Designing an antibody Fv against a Bacillaceae DUF2624 protein

The site on this DUF2624 domain-containing protein from Bacillaceae posed a problem of charge. Its helices were crowded with arginine and lysine, mixed with glutamates and a few nonpolar residues. A binder had to accommodate those charges while finding enough greasy surface to pack against. All structures and binding effects described here were computed, and none was measured.

Target sequence: MKIVQQIVNKKVNNITPKELLKYSKQYNIPITDQQAHTLVSVIRQQPVNIYNLEERRNLIKQIAQVTDRETARRVNELFQQLM

Starting Fv: VH: QVQLVQSGAEVKKPGSSVKVSCKASGGTYNNYYIGWVRQAPGQGLEWVGSVDRSKGTANYARKFQGRVTITADKSSNIAYMELTSLRFEDTAVYYCARQFPDYVLPPGEVYLEDMDVWGQGTTVTVSS VL: QSALTQPPSASGSPGQSVTISCTGTYNDIGKHDYVSWYQQHAGKVPKLMIFEVSLRQSGVPDRFSGSKSGNTASLTVSGLQAEDEADYYCSSWDVSLGESVFGGGTKLTVL

Residues are numbered sequentially along each chain, without an antibody numbering scheme. Binder residues are marked heavy-chain or light-chain, and the partners they touched belong to the target.

Round 1. Heavy-chain Y103F and V104T, in CDR-H3, came with light-chain L55N. The tyrosine had lain against I60 and R73 with a backbone hydrogen bond to N76, the valine against L53 and R57, and the leucine against K61. This sequence was predicted to bind far more loosely and was dropped. No reliable pose emerged, so the cause could not be traced.

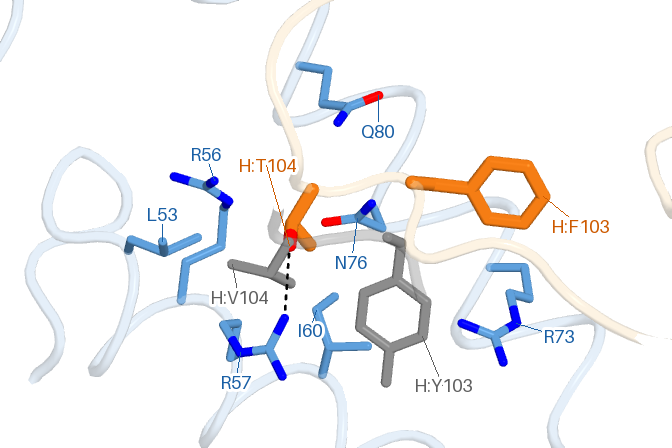
Heavy-chain Y103F and V104T near target L53, R57, I60, R73 and N76, with old side chains gray, new ones orange and target residues blue. Each close-up shows one of several predicted models, with close polar atoms joined by dashes; the text counts only contacts that most of the models share.

Round 2. Heavy-chain E113D shortened an acid that paired with R69 and R73, and light-chain Y34L replaced a tyrosine hydrogen-bonded to R57. The variant was predicted to bind more favorably, and it became the working design. Neither new residue held a steady contact, but heavy-chain D116 gained a salt bridge to R69 and heavy-chain Y103 reached A64. The benefit may have come from neighbors resettling.

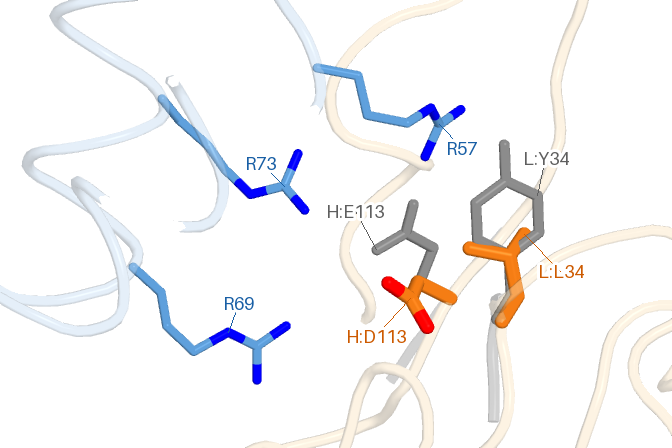
Heavy-chain E113D and light-chain Y34L with target R57, R69 and R73.

Round 3. Heavy-chain V104D put an acid in place of the valine touching L53, R56 and R57. Predicted affinity was roughly maintained, and the valine stayed. The aspartate still met L53, formed a salt bridge with R56 and hydrogen-bonded to N76 and Q80, while heavy-chain Y103 lost its packing on K61 and A64. Gains and losses probably canceled.

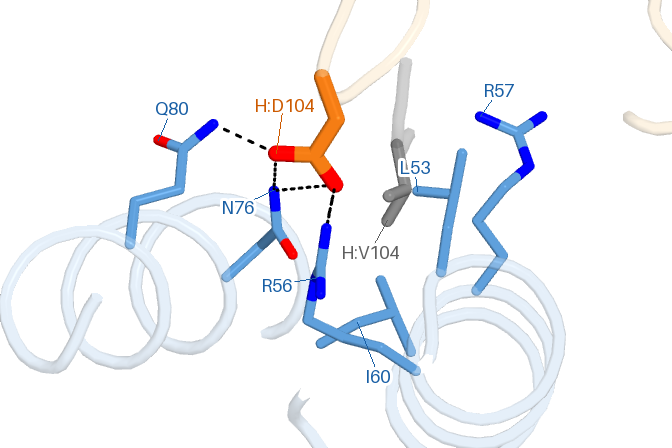
Heavy-chain V104D with target L53, R56, R57, N76 and Q80.

Round 4. Heavy-chain R98F and P101L replaced an arginine paired with E70 and a proline whose backbone hydrogen-bonded to R73. Recognition was predicted to deteriorate sharply, and the pair was discarded. The complex could not be placed with confidence. Losing the charge pair or reshaping the loop could each have contributed.

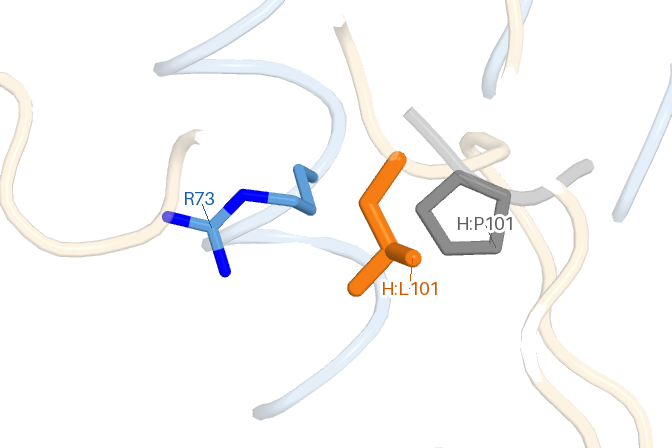
Heavy-chain P101L with target R73.

Round 5. Heavy-chain Y29R changed a CDR-H1 tyrosine that rested on E70, R73, R74 and E77 and hydrogen-bonded to E77. Compared with the working design, it showed a large loss of predicted affinity and was rejected. There was no dependable pose. The ring likely supplied a broad packing face that a flexible cation beside R73 and R74 could not replace.

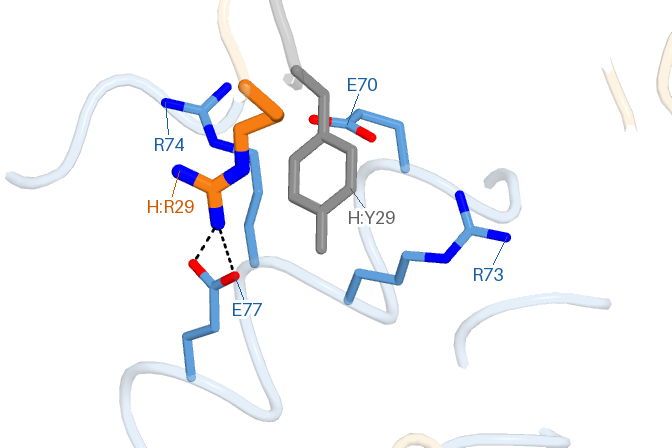
Heavy-chain Y29R with target E70, R73, R74 and E77.

Round 6. Heavy-chain Y29G removed that same ring, and heavy-chain D116Q neutralized a partner of R69. The sequence was predicted to bind much more loosely and was set aside. Again no trustworthy pose appeared. Loss of the ring was a plausible cause, though the lost charge could also have mattered.

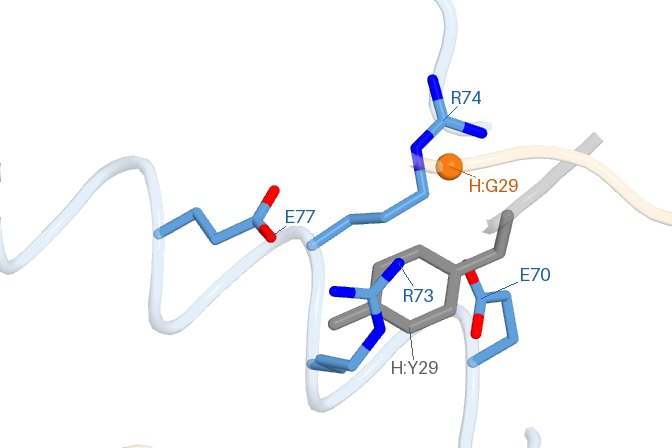
Heavy-chain Y29G with target E70, R73, R74 and E77.

Round 7. Light-chain F51P changed a framework phenylalanine lying against R69. In simulations of the complex, the variant was predicted to bind more favorably, and it became the working design. Proline kept the contact, and heavy-chain D113 and light-chain E52 both gained salt bridges to R69, although the heavy-chain R98 bridge to E70 was among the contacts lost. The smaller residue may have let the acids approach R69.

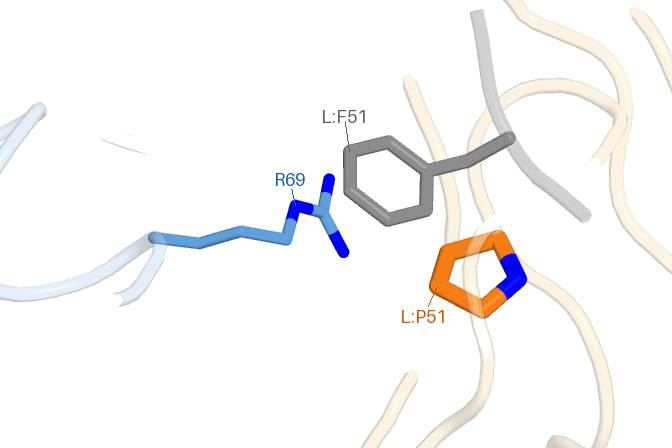
Light-chain F51P with target R69.

Round 8. Heavy-chain F100L replaced a ring packed against R73, and heavy-chain L105E a leucine that only grazed L53. Predicted affinity worsened, and neither was kept. The new leucine still touched R73, but the glutamate found no steady partner, and light-chain E52 stopped packing on R69. The added charge apparently earned nothing.

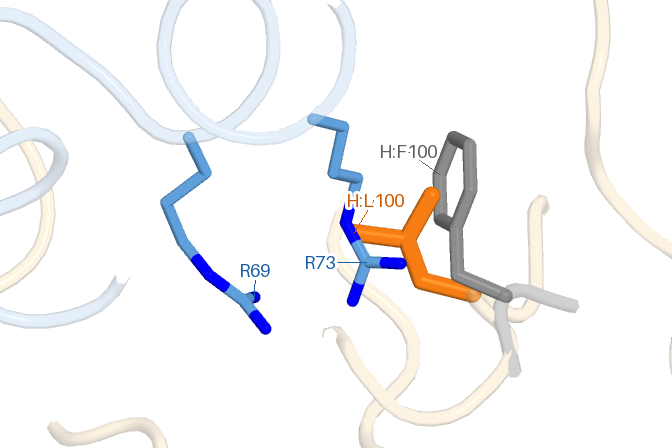
Heavy-chain F100L with target R69 and R73.

Round 9. Heavy-chain V104E replaced the valine on L53, R56 and R57, and light-chain L34E a leucine just brushing R57. Recognition was expected to deteriorate greatly, so the working design stood. Heavy-chain E104 paired with R56 and hydrogen-bonded to N76, while light-chain E34 had no lasting contact. Since aspartate had been tolerated at heavy-chain 104, the extra length or the unpaired second acid may have been costly.

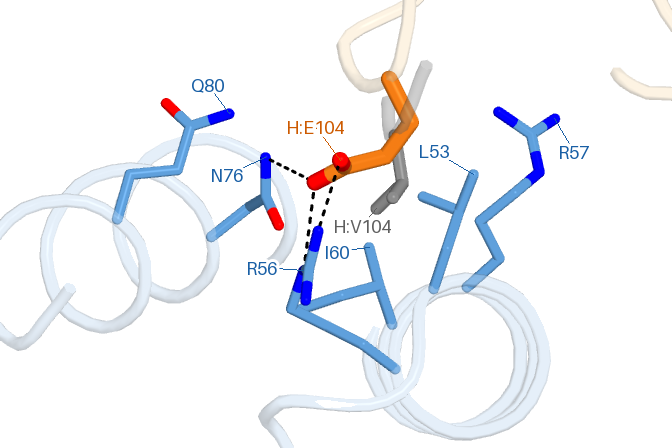
Heavy-chain V104E with target L53, R56, R57 and N76.

Round 10. Heavy-chain V104L enlarged the same valine, alongside heavy-chain D116Y and light-chain V53A at positions then lacking steady target contact. The binder showed a large predicted loss of affinity and was dropped. Without a credible pose, the mutations could not be told apart.

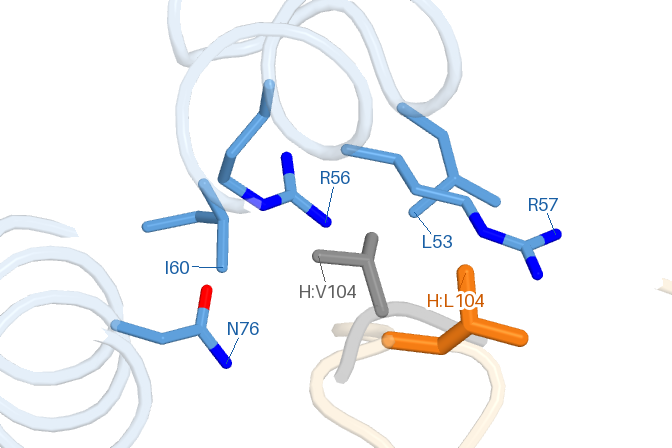
Heavy-chain V104L with target L53, R56 and R57.

Round 11. Heavy-chain V104L was combined with light-chain P51F, which restored the ring at R69, and light-chain V95I, which had no target partner. This sequence was predicted to bind far more loosely and was not kept. Heavy-chain L104 matched the valine's contacts, but light-chain E52 lost its hold on R69. That mirrored round 7 and suggested the returning ring was partly responsible.

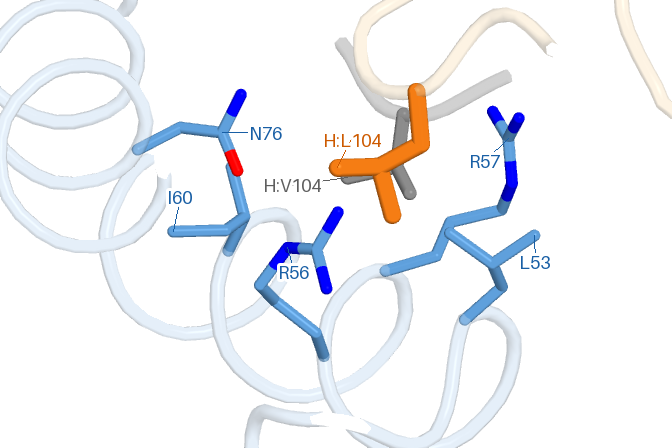
Heavy-chain V104L with target L53, R56 and R57.

Round 12. Heavy-chain T28Y replaced a threonine hydrogen-bonded to R74, and heavy-chain F100Y added a hydroxyl to the ring on R73. The variant was computed to bind less favorably than the working design, and it was discarded. Both tyrosines packed against those arginines, but the threonine's hydrogen bond was gone, as was light-chain E52 packing on R69. The added bulk seemingly did not compensate.

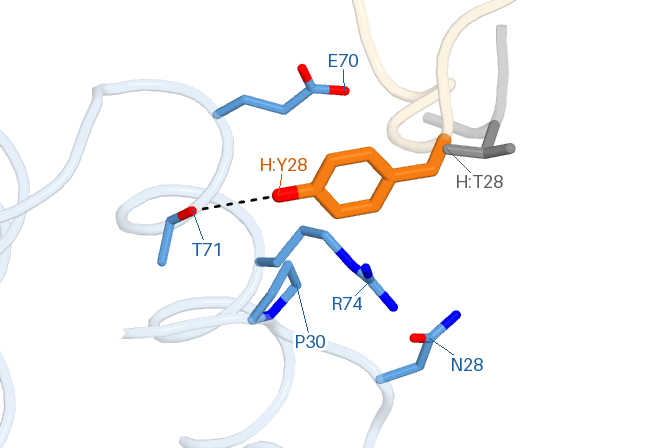
Heavy-chain T28Y with target E70, T71 and R74.

Round 13. Heavy-chain F100W enlarged the ring on R73, and heavy-chain D102I removed an acid paired with R57. Predicted affinity worsened greatly, and both were rejected. No convincing pose was found. Crowding at R73 or the missing salt bridge were both possible causes.

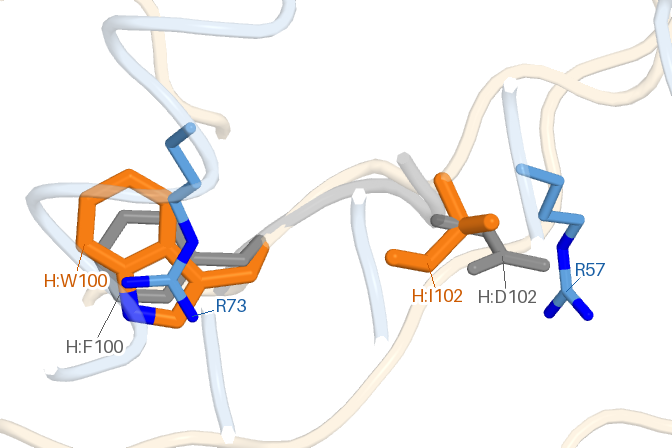
Heavy-chain D102I and F100W with target R57 and R73, the variant laid onto the earlier design's pose.

Round 14. Heavy-chain P101H changed a proline that by then had no steady target contact. Recognition was predicted to deteriorate, and the proline stayed. The histidine's backbone hydrogen-bonded to R73 and heavy-chain R98 regained E70, while heavy-chain Y29 lost its packing on E77. These shifts did not clearly explain the decline.

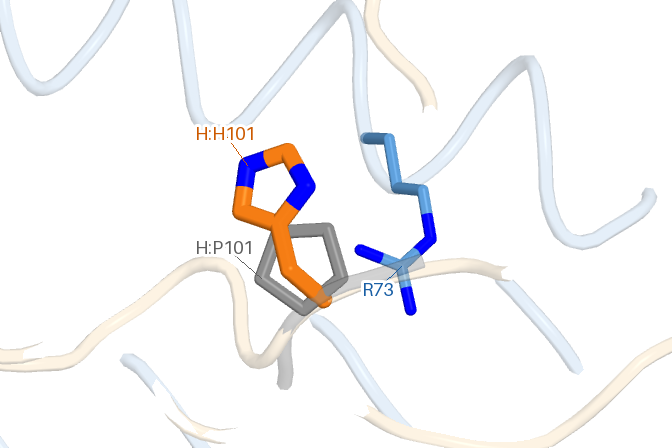
Heavy-chain P101H with target R73.

Round 15. Heavy-chain F100L, this time alone, replaced the ring against R73. The binder showed a predicted loss of affinity and was not carried forward. Leucine kept the contact and heavy-chain D113 gained a bridge to R73, but heavy-chain T28 and Y29 lost their hydrogen bonds to R74 and E77. In this background the swap may have unsettled CDR-H1.

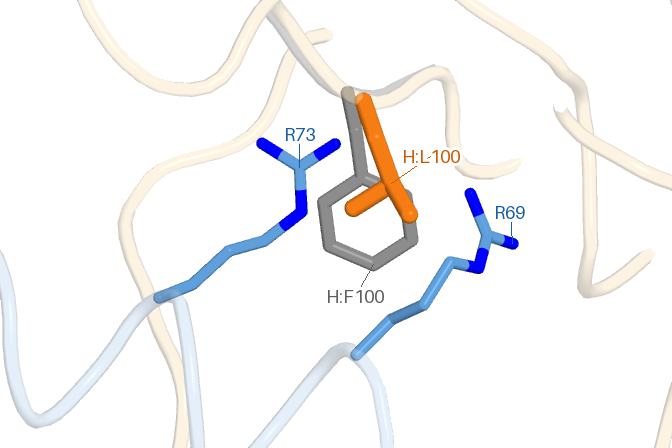
Heavy-chain F100L with target R69 and R73.

Round 16. Heavy-chain Y29D and Y103M replaced the tyrosine spanning E70 to E77 and the one on I60, K61 and R73. Light-chain D33E lengthened an acid paired with K61. The sequence was predicted to bind much more loosely and was dropped. The glutamate kept K61, and the methionine lay on I60, A64 and R69. Heavy-chain D29 paired with R73 but sat near the like-charged E70, so repulsion and lost aromatic packing probably both contributed.

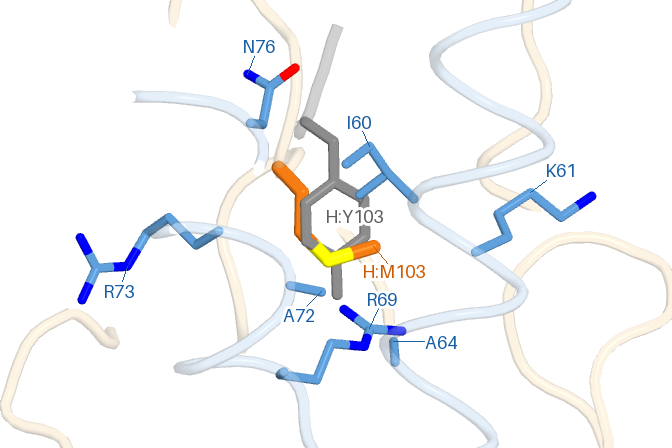
Heavy-chain Y103M with target I60, K61, A64, R69 and R73.

Round 17. Heavy-chain F100L and P101H were joined by light-chain L55S. The phenylalanine had packed on R73, the proline had no steady partner, and the light-chain leucine had only skimmed R69. The variant was predicted to bind more favorably, and it became the working design. Heavy-chain L100 and H101 both packed on R73, the histidine adding a backbone hydrogen bond, while the serine made no steady contact. Heavy-chain R98 and D113 gained bridges to E70 and R73. Each heavy-chain mutation had been unfavorable alone, so they may have suited each other or depended on the serine.

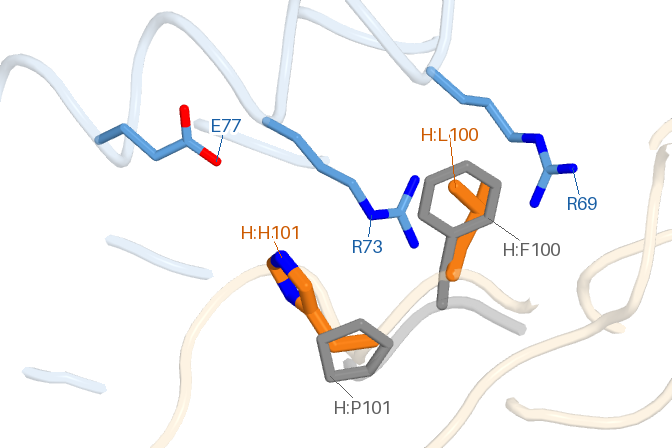
Heavy-chain F100L and P101H with target R69, R73 and E77.

The round 17 design was the best overall, with a confidently modelled interface and far better predicted binding than the start. It carried heavy-chain F100L, P101H and E113D and light-chain Y34L, F51P and L55S.

Final Fv: VH: QVQLVQSGAEVKKPGSSVKVSCKASGGTYNNYYIGWVRQAPGQGLEWVGSVDRSKGTANYARKFQGRVTITADKSSNIAYMELTSLRFEDTAVYYCARQLHDYVLPPGEVYLDDMDVWGQGTTVTVSS VL: QSALTQPPSASGSPGQSVTISCTGTYNDIGKHDLVSWYQQHAGKVPKLMIPEVSSRQSGVPDRFSGSKSGNTASLTVSGLQAEDEADYYCSSWDVSLGESVFGGGTKLTVL

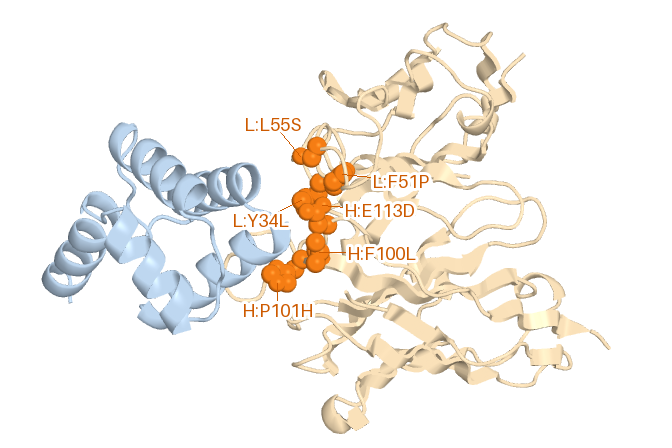
The whole final complex, with the target pale blue, the binder pale orange and side chains that differ from the start as orange spheres.

The predictions favored meeting this target's basic residues with well-placed acids: heavy-chain D113, D114 and D116 and light-chain E52 around R69 and R73, and heavy-chain D102 and light-chain D33 at R57 and K61. Heavy-chain R98 answered target E70. They also favored tyrosine at heavy-chain 29, across E70, R73 and R74, and at heavy-chain 103, against I60 and A64, although the latter was only ever changed alongside other residues. Heavy-chain 104 suited a compact valine or aspartate, and light-chain 51 suited proline better than phenylalanine. Leucine and histidine at heavy-chain 100 and 101 were favored only together and with light-chain S55. The predictions counseled against removing the heavy-chain Y29 ring and, less certainly, against larger residues at heavy-chain 100 or 104 and new acids with no partner.